The target is a putative Se/S carrier protein-like domain-containing protein from Bacillota, possibly a single domain of it. The site spans several strands and a neighbouring helical region, and the binder is a nanobody.

Target sequence: MRAKRPYIVLSFRTTVEAMAWEKHCEAERIPGRLIPLPRELSAGCGLAWRMPPEDWQLWQSRIDPAAYDAAAVVEQ

Starting nanobody: DVQLVESGGGLVQAGGSLRLSCAASGFTFSSYYDYWGRQAPGKGREWVSGINTASGSTAYASSVKGRFTISRDNAKNTLYLQMNNLKPEDTALYYCAKIAAGLHLITYWGQGTQVTVSS

Predicted starting complex, target first:
């Protein structure tokens, strides 16, 4: 069985930014969760937000790009 | 103008087959990942199958693995989904999606093509 599927992963400049993002998502009910930063990415902090591409499709226009550092597709 | 147009849907008996096509036009950029999703009435969107455009690696949701096959024809800029041994629970609006490369990944998707599997 292939265990990997695509996820959208947001990286953050600082841990404070990542934790603020998590709190924001909980309040707004944005799908996803914090994960350890995947090895495929480099960033200023060791936390990232992971969400399915289907949810990214629905929420992307309502997510402020300034709230995170970069977005990537990571197969996990 | 960027466009994704799905076709090949229809009404089919359980056990039957359909081949979906997704023709892409107006793209001046590479995609990073192409995939098929579906949405059954009253349910959320479900990722079905995808292909990494660089490596060619494919992946499938467990509910369709062994029955569905994703492929691409780069010369025709078209994504395909071959669906075999269809079941009533496969009934859904099927849409293709492209995830564009870049800092803030942009997703594009089509309007979808209806697949209805009767028992």

All structures and outcomes here come from computational prediction, with nothing measured. Residues are numbered sequentially along each chain, not by an antibody scheme. Every substitution is in the binder and is made on the best design so far.

Q: Trial 1 makes T58S and L105N. T58 has no stable contact, while L105, in CDR3, lies against target A71, A72 and V73 and hydrogen-bonds through its backbone to W56 and Q60. What happens?

A: The modelled interface deteriorates, and both are dropped. No reliable binding arrangement emerges. A polar asparagine probably suits that hydrophobic patch poorly, though T58S may contribute.

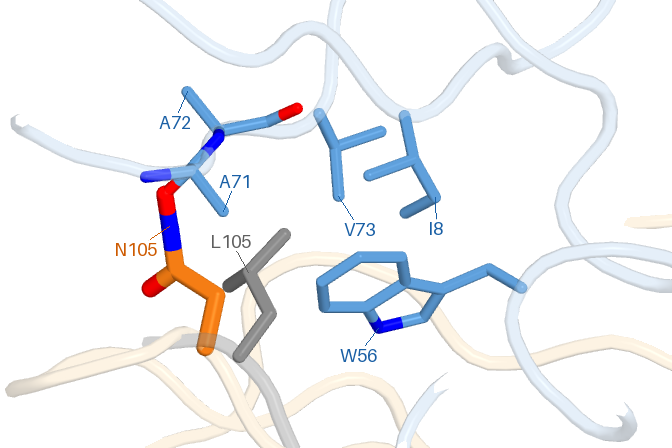
L105N beside target I8, W56 and A71 to V73, with the old side chain gray, the new one orange and target residues blue. Only one of the repeated predictions is pictured each time, with dashes for its possible hydrogen bonds; the text counts only contacts that most of the models share.

Q: Trial 2 makes A97T, at a CDR3 position that only grazes target Q57. What follows?

A: Predicted binding is essentially unchanged, so the starting design stays. Threonine finds no lasting contact, suggesting a peripheral position.

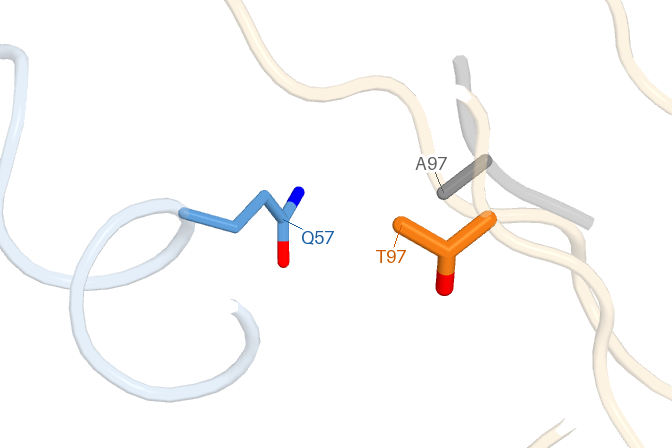
A97T beside target Q57.

Q: Trial 3 makes L103R in CDR3. The leucine rests on target A70 and pairs backbone to backbone with A71. How does arginine fare?

A: It is predicted to boost binding and is kept. R103 holds no consistent contact in this model, binder Y95 now meets target Q57, and binder L105 loses its bond to target Q60. These contacts do not readily explain the gain.

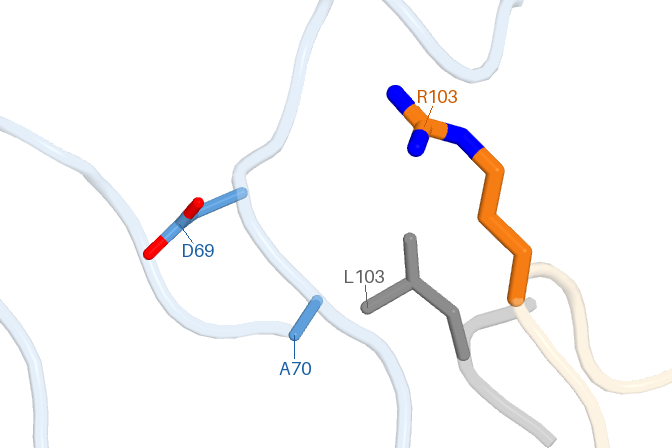
L103R beside target D69 and A70.

Q: Trial 4 combines N52K and L105N. N52, in CDR2, brushes target E75, while L105 now sits against target I8, A71 and A72 and bonds to W56. What is the effect?

A: The pair is predicted to diminish binding and is discarded. The nanobody cannot be placed with confidence. L105N is shared with trial 1, making lost hydrophobic packing the likelier cause.

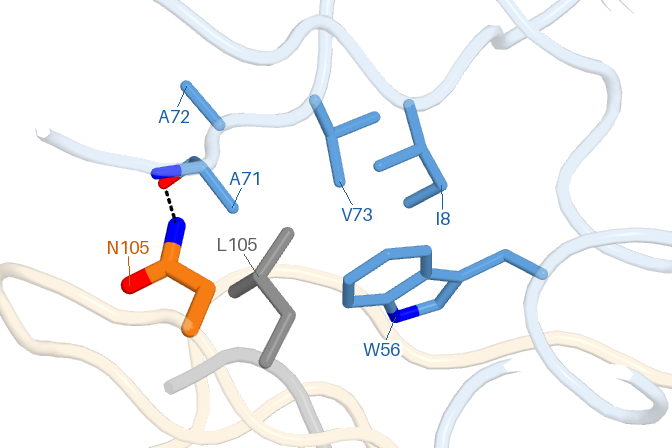
L105N among target I8, W56, A71, A72 and V73.

Q: Trial 5 makes A59V and L105W. A59 lightly touches target K4 and R5, and L105 occupies the patch around target I8. What results?

A: The modelled interface deteriorates sharply, and neither is retained. No dependable complex forms in the model. Tryptophan is hydrophobic but may be too bulky here, although A59V is not tested separately.

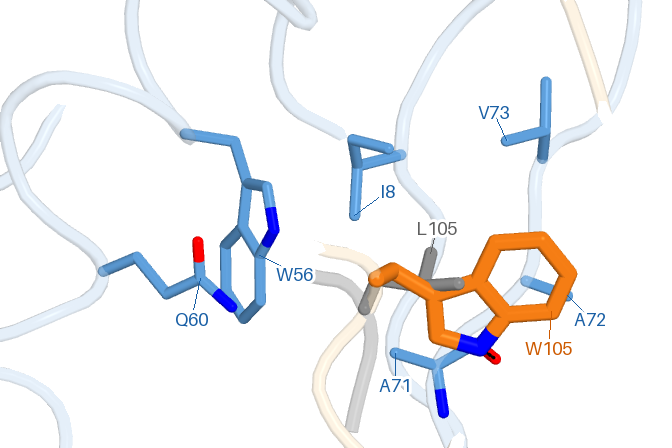
L105W among target I8, W56, Q60 and A71 to V73.

Q: Trial 6 makes T107K in CDR3. The threonine leans on target Q57, and its backbone bonds to Q60. What does lysine do?

A: It is predicted to diminish binding greatly, so threonine stays. The nanobody's placement becomes uncertain, perhaps because a long, charged side chain fits badly against the target helix.

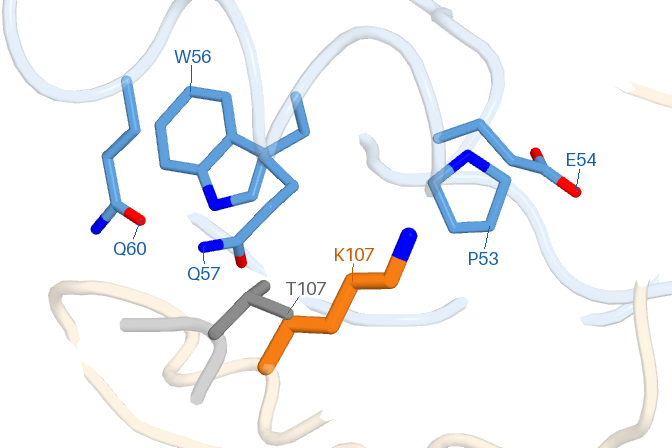
T107K near target W56, Q57 and Q60.

Q: Trial 7 makes Y33D and Y35W in CDR1. Y33 covers target P6 and V73, while Y35 contacts target P53 and hydrogen-bonds to Q57. How does the design respond?

A: The modelled interface deteriorates severely, and both are dropped. With no trustworthy arrangement to inspect, one inference is that aspartate puts charge on a nonpolar surface while tryptophan removes a bonding hydroxyl.

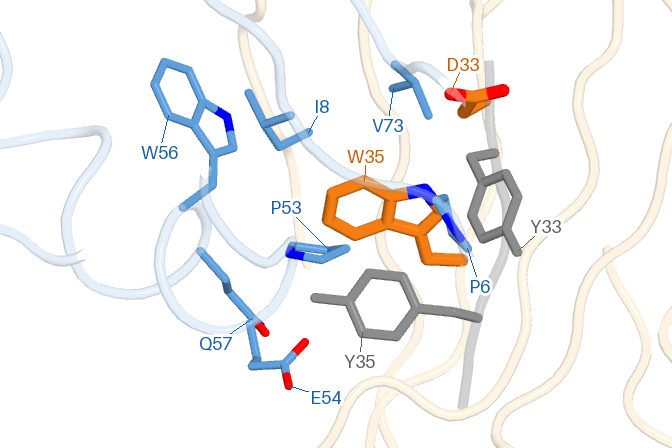
Y33D and Y35W near target P6, P53, Q57 and V73.

Q: Trial 8 pairs Y35W with L105V. Y35 engages target P53 and Q57, and L105 engages target I8, W56, A71 and A72. What is predicted?

A: The modelled interface deteriorates, and the pair is set aside. W35 touches target P53, E54 and Q57 without the hydrogen bond. V105 packs against target W56, A71 and A72 but no longer reaches I8. Either loss could be responsible.

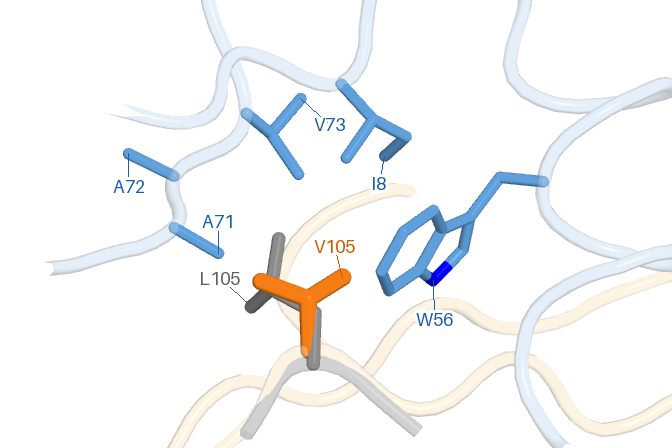
L105V among target I8, W56 and A71 to V73.

Q: Trial 9 makes L105I and T107P, replacing the leucine beside target I8 and the threonine that contacts target Q57 and Q60. What follows?

A: Together they are predicted to diminish binding steeply, and neither is kept. The model settles on no convincing complex. Proline lacks a backbone NH and may break the bond to target Q60, while isoleucine's branching may alter the fit.

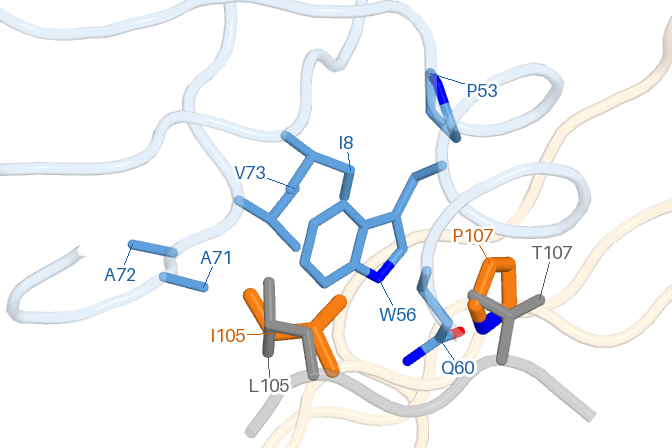
L105I and T107P near target I8, W56, Q60 and A71.

Q: Trial 10 makes H104F and I106P in CDR3. H104 rests against target P65, and I106 skims target Q60. What happens?

A: The modelled interface deteriorates, so the best design so far stands. F104 contacts target P65 and Y68, and the backbones of binder F104 and L105 gain bonds to target Q60. These added contacts leave the decline unexplained.

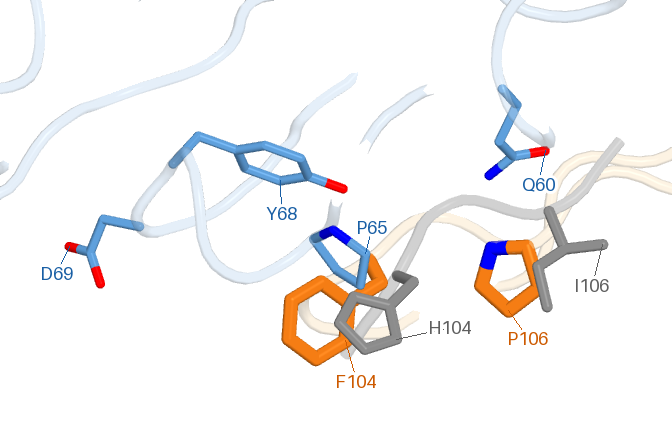
H104F and I106P near target Q60, P65, Y68 and D69.

Q: Trial 11 makes Y32M and I106P. Y32, in CDR1, lies on target V73, and I106 skims target Q60. How does this pair fare?

A: The modelled interface improves, and both are carried forward. M32 and P106 keep the old contacts, binder H104 and L105 gain backbone bonds to target Q60, and binder R45 meets target L58. Proline may steady the loop, which would implicate H104F in trial 10, but no substitution is isolated.

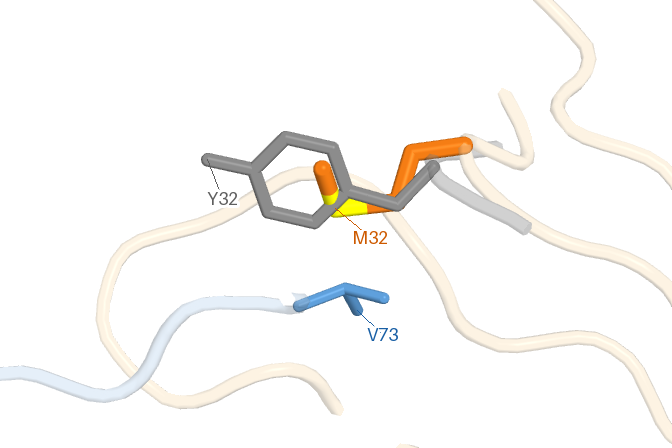
Y32M beside target V73.

Q: Trial 12 makes R103I. In the best design so far, R103 pairs its backbone with that of target A71. What does isoleucine do?

A: It is predicted to diminish binding, so arginine remains. I103 only grazes target Y68 and A71, and binder T107 loses a hydrogen bond to target W56. Since arginine also outperforms leucine, its charge may suit nearby target D69.

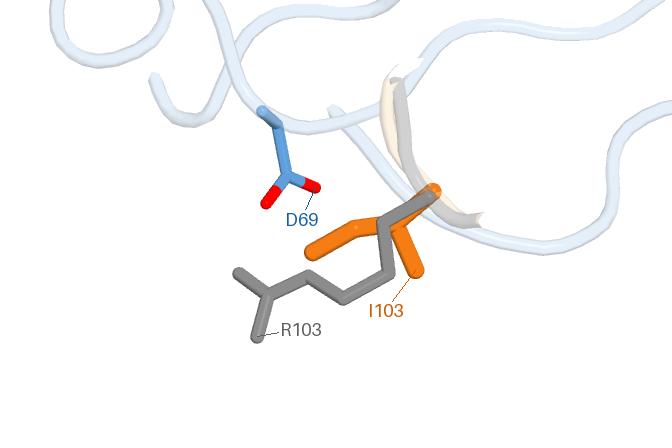
R103I beside target D69.

Q: Trial 13 makes M32A and T107S. M32 touches target V73, while T107 contacts target Q57 and bonds to W56 and Q60. What results?

A: The pair is predicted to boost binding and is adopted. A32 has no persistent contact, and S107 keeps only the backbone bond to target Q60. Smaller side chains might let neighbours settle better, but the contacts do not establish why.

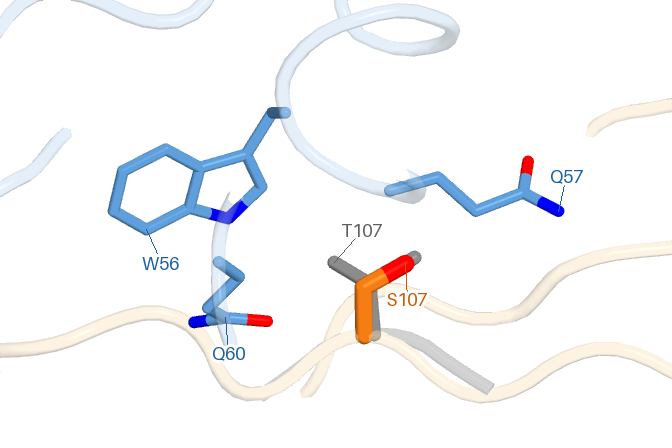
T107S near target W56, Q57 and Q60.

Q: Trial 14 makes Y33N and R103Q. Y33 covers target P6 and V73, and R103 now forms a salt bridge with target D69, touches A70 and bonds to the D69 and A71 backbones. What is the effect?

A: The modelled interface deteriorates markedly, and both are dropped. N33 retains its partners, but Q103 holds none. Losing the charge pair is a plausible cause, as is losing the aromatic ring's broad surface.

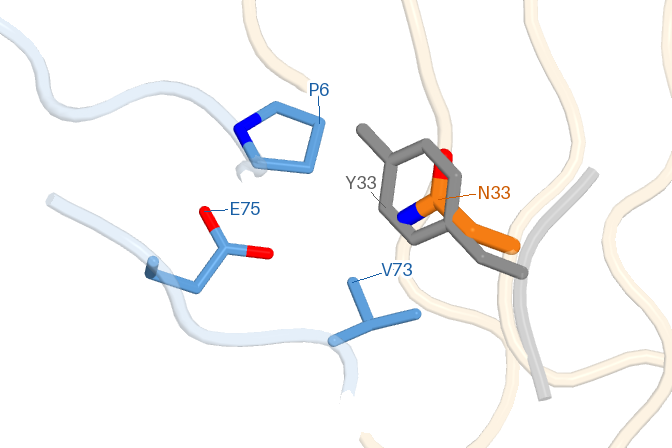
Y33N near target P6, V73 and E75.

Q: Trial 15 makes Y35F and N52R. Y35 hydrogen-bonds to target Q57 and the P53 backbone, and N52 to target E75. How does the design respond?

A: The pair is predicted to diminish binding greatly and is discarded. F35 still packs but loses both bonds. R52 forms a salt bridge with target E75 and touches V73, while binder I99 leaves target V73 and binder W47 leaves target P6. The bridge apparently cannot offset the missing hydroxyl or the disturbed packing.

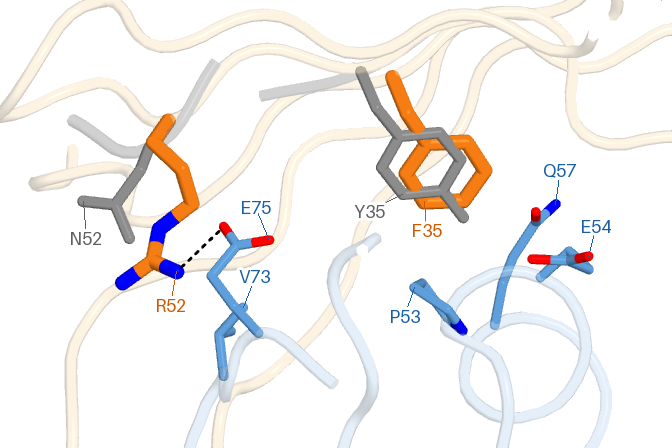
Y35F and N52R near target P53, Q57, V73 and E75.

Q: Trial 16 makes Y35W and S107F. Y35 bonds to target P53 and Q57, and the S107 backbone to target Q60. What happens?

A: The modelled interface deteriorates sharply, and neither is kept. W35 rests on target P53 and E54 without hydrogen bonds, while F107 keeps its backbone bond and adds packing against target W56 and Q57. Lost bonds, extra bulk beside the helix or both may be responsible.

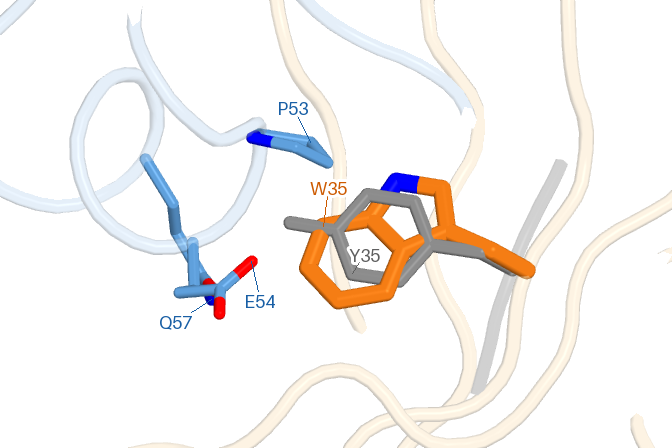
Y35W near target P53, E54 and Q57.

The best design overall comes from trial 13. It carries Y32A, L103R, I106P and T107S, and its confidently modelled interface is far better than the starting one.

Final nanobody: DVQLVESGGGLVQAGGSLRLSCAASGFTFSSAYDYWGRQAPGKGREWVSGINTASGSTAYASSVKGRFTISRDNAKNTLYLQMNNLKPEDTALYYCAKIAAGRHLPSYWGQGTQVTVSS

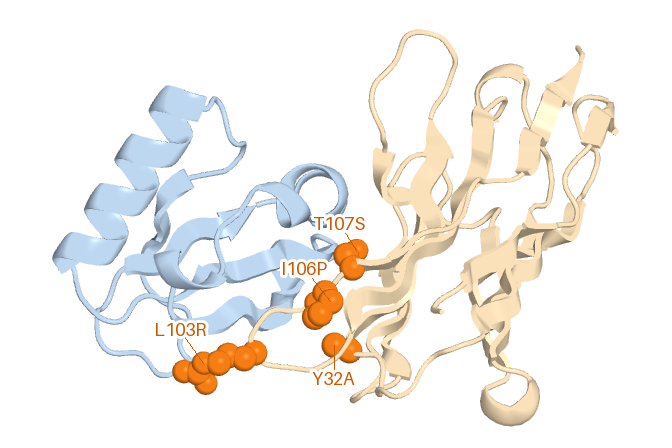
The final complex, with the target pale blue, the binder pale orange and side chains that differ from the start as orange spheres.

The predictions favor a binder whose CDR3 spans the target's strands and helix. Arginine at 103 pairs with target D69, histidine at 104 meets target P65 and Y68, and leucine at 105 fills the hydrophobic patch of target I8 and A71 to V73. Backbone bonds from binder 104, 105 and 107 hold target Q60, with proline accepted at 106 and a small side chain at 107.

Elsewhere, they favor tyrosine at 33 over target P6 and V73, tyrosine at 35 bonding to target P53 and Q57, and asparagine at 52 facing target E75. Binder W47, I99 and W109 add packing, and position 32 needs no large side chain.

The predictions disfavor leucine or isoleucine at 103 and lysine at 107. On the less direct evidence of paired substitutions, they also argue against replacing binder Y33, Y35 or L105, or putting proline or phenylalanine at 107.